Recognition of a bacterial DUF1828 domain by a minibinder

A surface that mixes hydrocarbon, charge and exposed backbone poses a problem of matching: a partner must cover the nonpolar parts without leaving polar groups buried and unpaired. The site considered here, on a bacterial DUF1828 domain-containing protein, is such a surface.

Target sequence: MNANIRNRLNIEIKKAYYVFTRYKSPCTFAILYHEEELHVAKLGEFVRISDHLLKVDDNHYFINFAFTEQNGAFKASQNLILYLDKHFNNRTSCIAVDTFDSTHSSTIVINRLMQILQEIKKDPYSRIEDENILNGLV

Starting binder, 67 residues: MNVSKLTEKEQKEIFDEYYSNLRSELKSQGNDTKAKQLDEFVEMLKAKGFGPEPSLELFLIGFGPHL

Predicted structure:
Amino acid sequence: MNANIRNRLNIEIKKAYYVFTRYKSPCTFAILYHEEELHVAKLGEFVRISDHLLKVDDNHYFINFAFTEQNGAFKASQNLILYLDKHFNNRTSCIAVDTFDSTHSSTIVINRLMQILQEIKKDPYSRIEDENILNGLV
Amino acid sequence: MNVSKLTEKEQKEIFDEYYSNLRSELKSQGNDTKAKQLDEFVEMLKAKGFGPEPSLELFLIGFGPHL
Repeated sequence: MNANIRNRLNIEIKKAYYVFTRYKSPCTFAILYHEEELHVAKLGEFVRISDHLLKVDDNHYFINFAFTEQNGAFKASQNLILYLDKHFNNRTSCIAVDTFDSTHSSTIVINRLMQILQEIKKDPYSRIEDENILNGLV
Repeated sequence: MNVSKLTEKEQKEIFDEYYSNLRSELKSQGNDTKAKQLDEFVEMLKAKGFGPEPSLELFLIGFGPHL
């Protein structure tokens, strides 16, 4: 991950922390993996206007589900998977979702999401998982 | 923009202008789905009881790149 993308992720995450601290407004962070290259404009058609997208690389997007608690983000992720499967006529996407915790640095946020995503990829039946998959790790 | 330095009247006027402009742009692009989602966001702000200052700031944070 290049330094420019790390800086943009940090800015987005810190902005979300500011919103939560000041207005108690919930949000949920996620990382989408898609096997084929996915352009931001196309992905934008499948998310809500309030969702913030940041391309991490050709196959990964950071998503901020603004104004959305973790259970709502899980449902939004199910809808997103459905749209992507229909559009590409395949099943090549998965999404890691993590419960909001403003005590985490931006590095911890991204590392946890990548760890969840890595565990999803080990199970051919898993498409969306949350941080509970990390509880077996030391 | 420093929202906290505006009067409540100014905050409401700017909010209404940004909301109207973004909504009009979405409709002109044929994006009725996104326009409806924008309307729902604004209704959520009202339902949560946010006054002019938090409403404008949340709008700018949420939709600043679209404006």

On the target, a helix presents Tyr18, Val19, Arg22 and Tyr23, a loop presents Arg48, Ile49 and Ser50, and His52 and Phe67 lie nearby. The binder meets them mainly with its second and third helices. All structures and effects described here come from computation, and none from measurement. Each mutant of the binder is compared with the parent, the best design up to that point.

1. Leu58His alters a third-helix residue that rests against the target's Val19, Tyr23 and Phe67. The mutant is predicted to bind far less readily and is set aside. No reliable bound arrangement emerges, so its contacts cannot be described. A polar imidazole is probably a poor occupant of this hydrophobic patch.

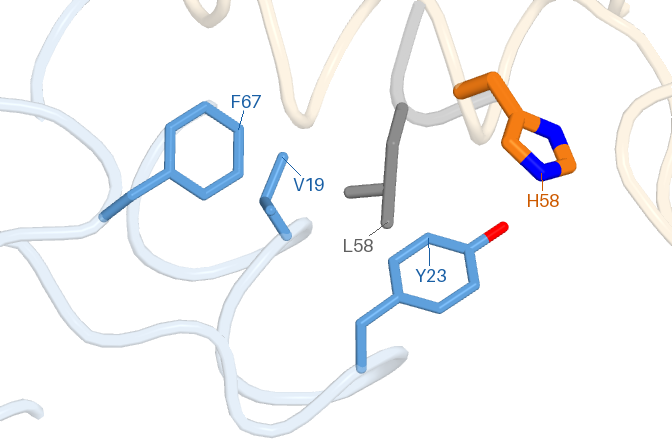
Leu58His beside target Val19, Tyr23 and Phe67, with the old side chain gray, the new one orange and target residues blue. The close-ups each come from a single predicted structure, whose polar contacts are dashed; a bond that most other predictions lack is treated as absent in the text.

2. Pro54Ala changes a residue near the start of the third helix, in contact with target Tyr23. The predicted effect on binding is favorable, and the mutant becomes the parent. Alanine touches the same tyrosine, so contacts do not explain the gain. Releasing proline's backbone constraint may let the helix settle better.

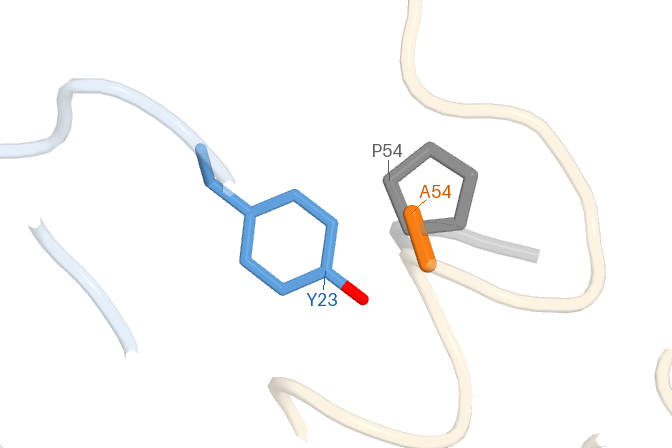
Pro54Ala beside target Tyr23.

3. Leu58Met returns to the leucine lying against target Val19, Tyr23 and Phe67. The variant shows essentially unchanged predicted binding, and leucine stays. Methionine reaches the same residues, suggesting that a nonpolar chain of similar volume suffices. Elsewhere, binder His66 gains a hydrogen bond to the backbone of target Ile49, while binder Met44 leaves target Phe67.

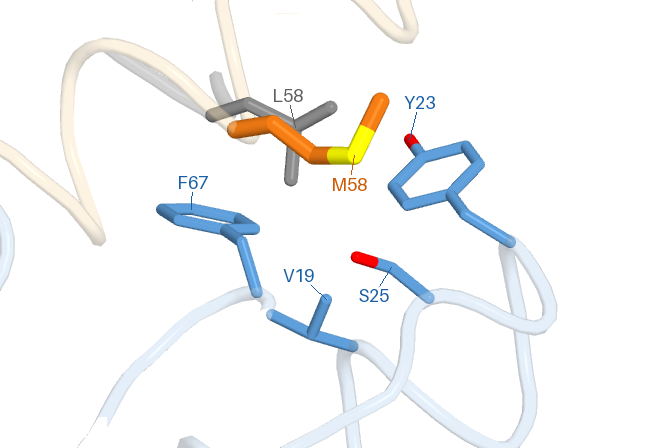
Leu58Met among target Val19, Tyr23, Ser25 and Phe67.

4. Glu57Leu replaces a third-helix carboxylate that forms a salt bridge with target Arg22 and both touches and hydrogen-bonds to target Tyr18 and Tyr23. The binder is now expected to bind less readily, and the parent stands. Leucine keeps only the contact with Tyr23, and binder Ile61 loses touch with target Tyr18. Although backbone hydrogen bonds appear elsewhere, they seemingly cannot make up for a group that pairs with both hydroxyls and the positive charge.

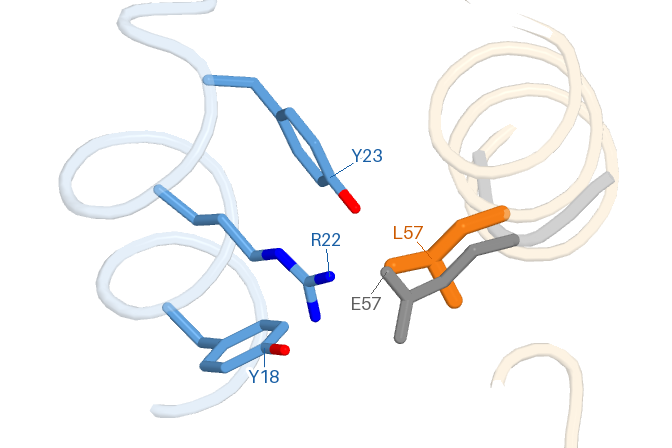
Glu57Leu with target Tyr18, Arg22 and Tyr23.

5. Phe41Lys exchanges a second-helix ring that lies against target Phe67. The computed verdict is strongly unfavorable, and phenylalanine is retained. Lysine gives up that contact and brings its positive charge close to target Arg48, while binder Leu58 slips off target Val19. Lost nonpolar packing and charge repulsion probably both contribute.

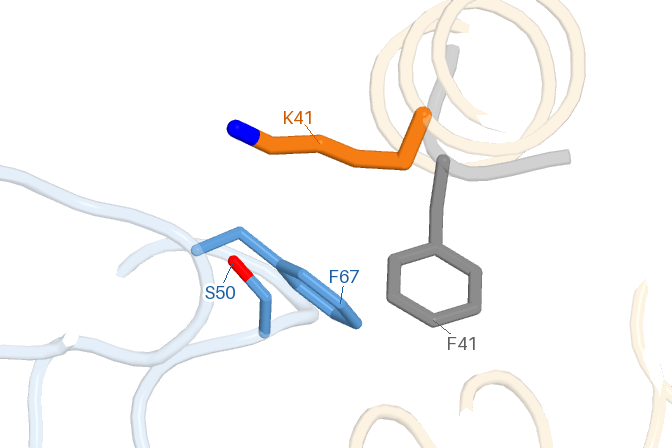
Phe41Lys near target Ser50 and Phe67.

6. Leu26Tyr enlarges a first-helix residue that touches target Ile49. The variant shows much poorer predicted binding and is dropped. Tyrosine still touches Ile49, so the contacts leave the loss unexplained. Its larger, rigid ring may be hard to accommodate between the binder's helices and the target loop.

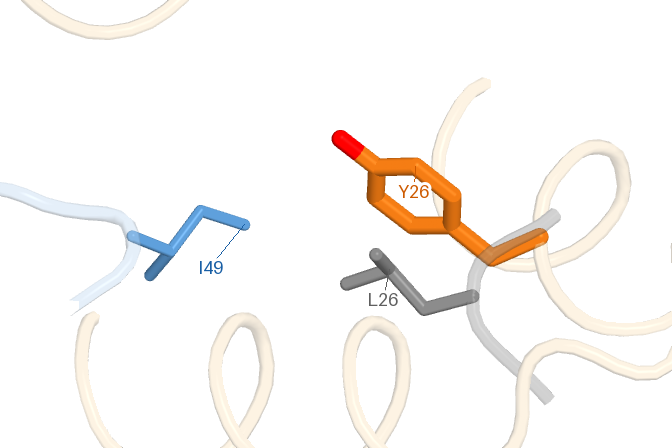
Leu26Tyr beside target Ile49.

7. Gly62Gln adds a side chain to a third-helix residue whose backbone hydrogen-bonds to target His52. The binder is predicted to engage the target more readily, and this mutant becomes the parent. Glutamine keeps the backbone bond, hydrogen-bonds to His52 through its side chain, and lies against target Ser50, bonding to its backbone. The new bonds need not be the cause, since replacing a flexible glycine can itself steady a helix.

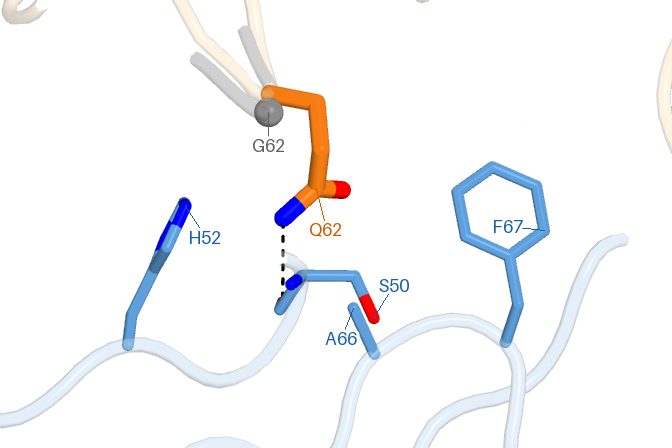
Gly62Gln with target Ser50, His52, Ala66 and Phe67.

8. Glu10Gln removes a charge from a first-helix position with no persistent target contact. The predicted effect is neutral, and the mutation is not kept. Glutamine also stays clear of the target, which probably accounts for the indifference.

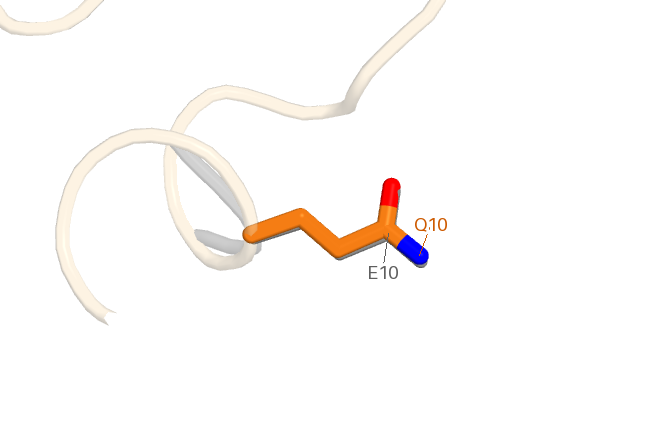
Glu10Gln, with no target residue close enough to draw.

9. Gln62Ala trims the side chain that reaches target Ser50 and His52. The variant shows about the same modelled binding, and glutamine remains. Alanine keeps only the backbone bond to His52, while binder His66 gains contact with target Ile49. The amide's hydrogen bonds thus appear dispensable, and the earlier gain more likely reflects the replacement of glycine, since alanine and glutamine both suit a helix.

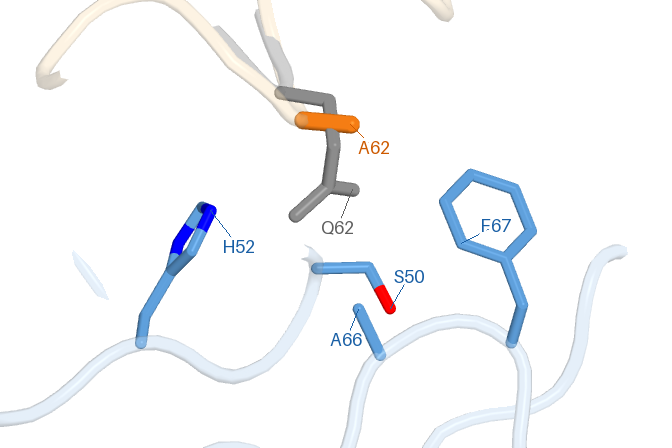
Gln62Ala with target Ser50, His52, Ala66 and Phe67.

10. Glu57Asp shortens the acid that engages target Tyr18, Arg22 and Tyr23. The binder is expected to bind much as before, so the parent is unchanged. Aspartate preserves the hydrogen bonds and salt bridge, giving up only the packing against Tyr18. Taken with the leucine mutant, this suggests that the carboxylate matters more than the length of its tether.

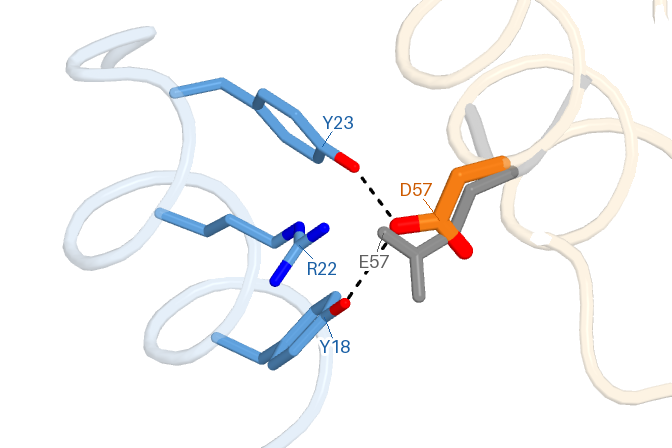
Glu57Asp with target Tyr18, Arg22 and Tyr23.

11. Glu17Lys reverses a first-helix charge that makes no lasting contact with the target. The computed effect is neutral, and glutamate stays. Lysine finds no partner on the target either, so the sign of this charge seems to matter little.

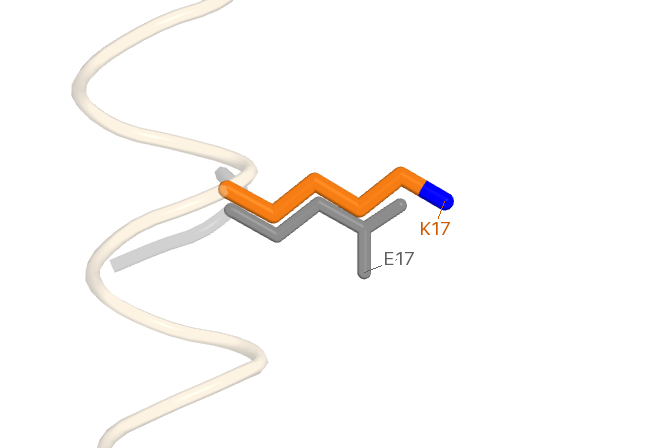
Glu17Lys, with no target residue near enough to show.

12. Leu26Tyr/Phe63Tyr changes residues in the first and third helices that both touch target Ile49. The double mutant shows far poorer predicted binding and is discarded. The model yields no dependable complex. Leu26Tyr was already very damaging alone in an earlier parent and could account for the loss, so the added hydroxyl at position 63 cannot be judged.

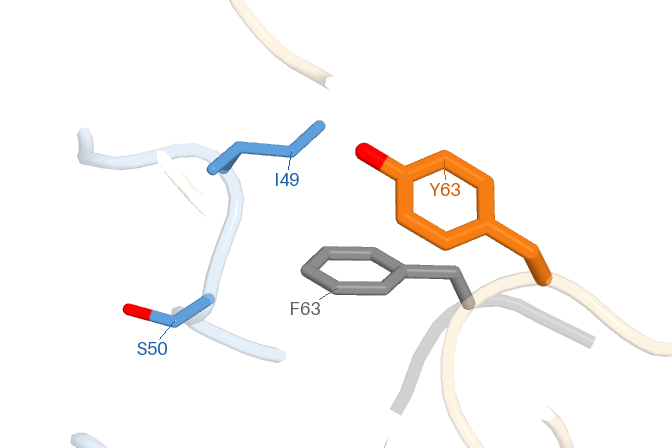
Phe63Tyr, one of the paired mutations, near target Ile49 and Ser50.

13. Phe63Arg puts a charged chain in place of the ring against target Ile49. The binder is predicted to bind far less readily, and the parent is kept. Arginine still touches Ile49 and hydrogen-bonds to its backbone, but binder Leu26 loses contact with Ile49, and binder Gln62 loses its bond to the backbone of target Ser50. The likely cost is holding a guanidinium group against hydrocarbon, which the new hydrogen bonding does not repay.

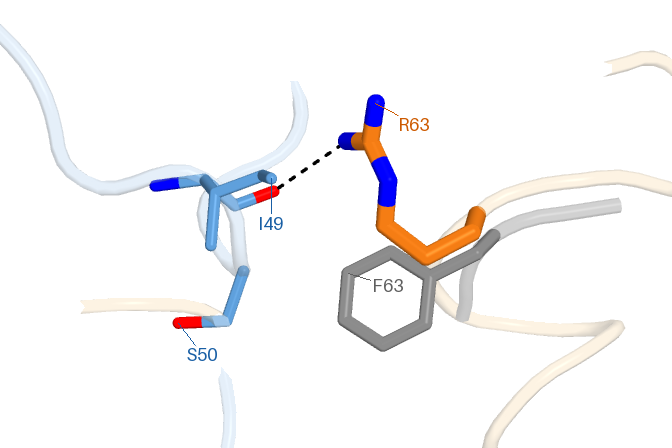
Phe63Arg beside target Ile49 and Ser50.

14. Ala54Phe/Gln62Leu replaces the alanine against target Tyr23 and the glutamine that bonds to target Ser50 and His52. The prediction is strongly unfavorable, and neither mutation is kept. Phe54 touches target Arg22 and Tyr23 and makes a backbone hydrogen bond to the latter, while Leu62 keeps the backbone bond to His52 and meets target Phe67. Because the glutamine's side-chain bonds appear dispensable, crowding by the new ring is a plausible cause, but the two effects are not separated.

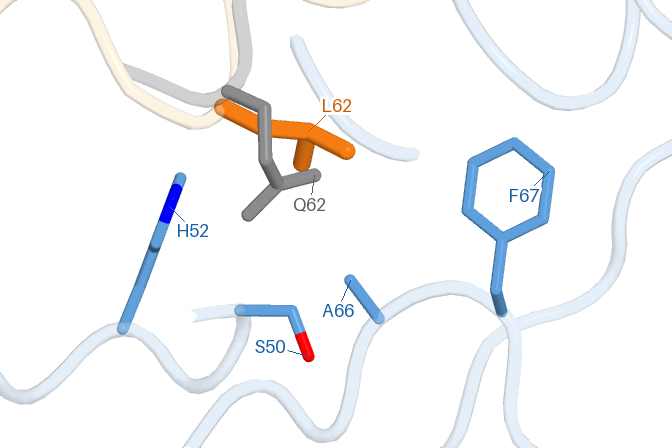
Gln62Leu, one of the paired mutations, with target Ser50, His52, Ala66 and Phe67.

15. Phe41Tyr/Ala54Phe alters the ring against target Phe67 and the alanine against target Tyr23. This variant shows much poorer modelled binding and is not carried forward. Tyr41 keeps its contact, Phe54 touches target Arg22 and Tyr23, and binder Lys48 reaches target Phe67, so the contacts reveal no obvious defect. The recurrence of Ala54Phe casts suspicion on bulk at that position, although the hydroxyl of Tyr41 may also be costly.

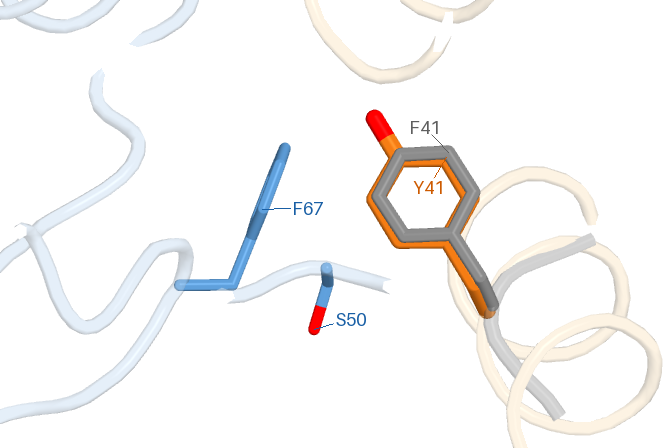
Phe41Tyr, one of the paired mutations, near target Ser50 and Phe67.

16. Glu57Asp/Phe63Met shortens the acid that engages target Tyr18, Arg22 and Tyr23 and replaces the ring against target Ile49. The binder is now predicted to bind more readily, and the double mutant becomes the parent. Asp57 preserves the polar network, and Met63 touches both Ile49 and Ser50 of the target. Binder Leu38, Gln62 and Pro65 gain contact with target Ile49, Phe67 and His52, respectively, although Gln62 loses its side-chain hydrogen bonds. Since Glu57Asp alone was neutral in the same parent, the gain points to methionine, at least alongside aspartate. Its flexible, nonpolar chain may let neighboring residues settle closer to the target.

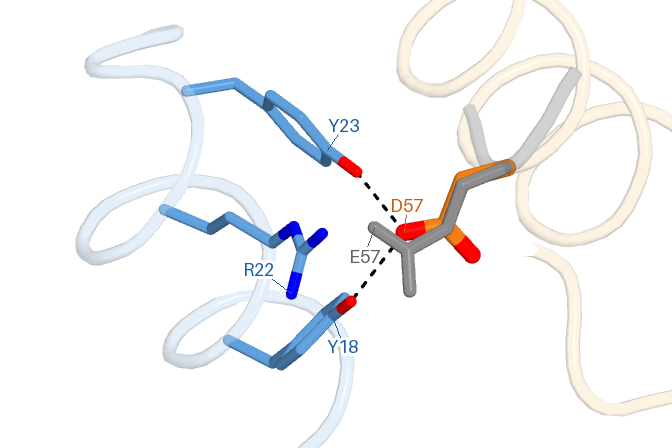
Glu57Asp, one of the paired mutations, with target Tyr18, Arg22 and Tyr23.

17. Glu53Trp/His66Tyr changes both ends of the third helix, where glutamate forms a salt bridge with target Arg22 and histidine touches target Ile49 and hydrogen-bonds to its backbone. The computed effect is unfavorable, and the parent stands. Trp53 only grazes target Arg22 and Tyr23, while Tyr66 keeps the contact with Ile49 but not the hydrogen bond. Either lost polar interaction could explain the decline.

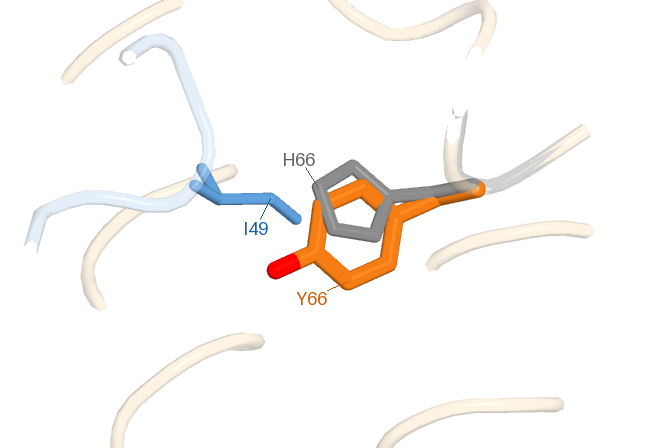
His66Tyr, one of the paired mutations, beside target Ile49.

The best design overall is mutant 16, which carries Pro54Ala/Glu57Asp/Gly62Gln/Phe63Met. It is predicted to bind far better than the starting binder, and its interface is modelled with confidence.

Final binder: MNVSKLTEKEQKEIFDEYYSNLRSELKSQGNDTKAKQLDEFVEMLKAKGFGPEASLDLFLIQMGPHL

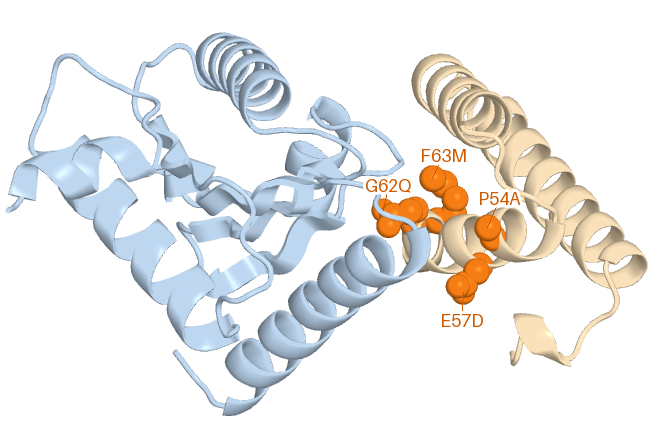
The final complex, with the target pale blue, the binder pale orange and side chains that differ from the start shown as orange spheres.

The predictions favor nonpolar cover for the target's Val19, Tyr23 and Phe67, supplied by leucine or methionine at binder position 58 and phenylalanine at 41. Beside this, they favor a carboxylate of either length at 57, paired with target Tyr18, Arg22 and Tyr23. Around target Ile49, methionine at 63 and leucine at 26 are preferred. Alanine does better than proline at 54, and glutamine or alanine is preferable to glycine at 62. Binder Glu53 and His66 seem worth keeping, though they were changed only together. Binder Lys34 and Gln37 hydrogen-bond to the target's backbone in both the starting and final models, but were never varied.

The predictions disfavor positive charge at binder positions 41 and 63, histidine at 58, loss of the acid at 57, tyrosine at 26 and, less certainly, a large ring at 54. Changes of charge at the outlying positions 10 and 17 make little difference. Added contacts alone are a poor guide: the favored designs place compact or flexible nonpolar chains on the target's hydrocarbon and acids at its Arg22.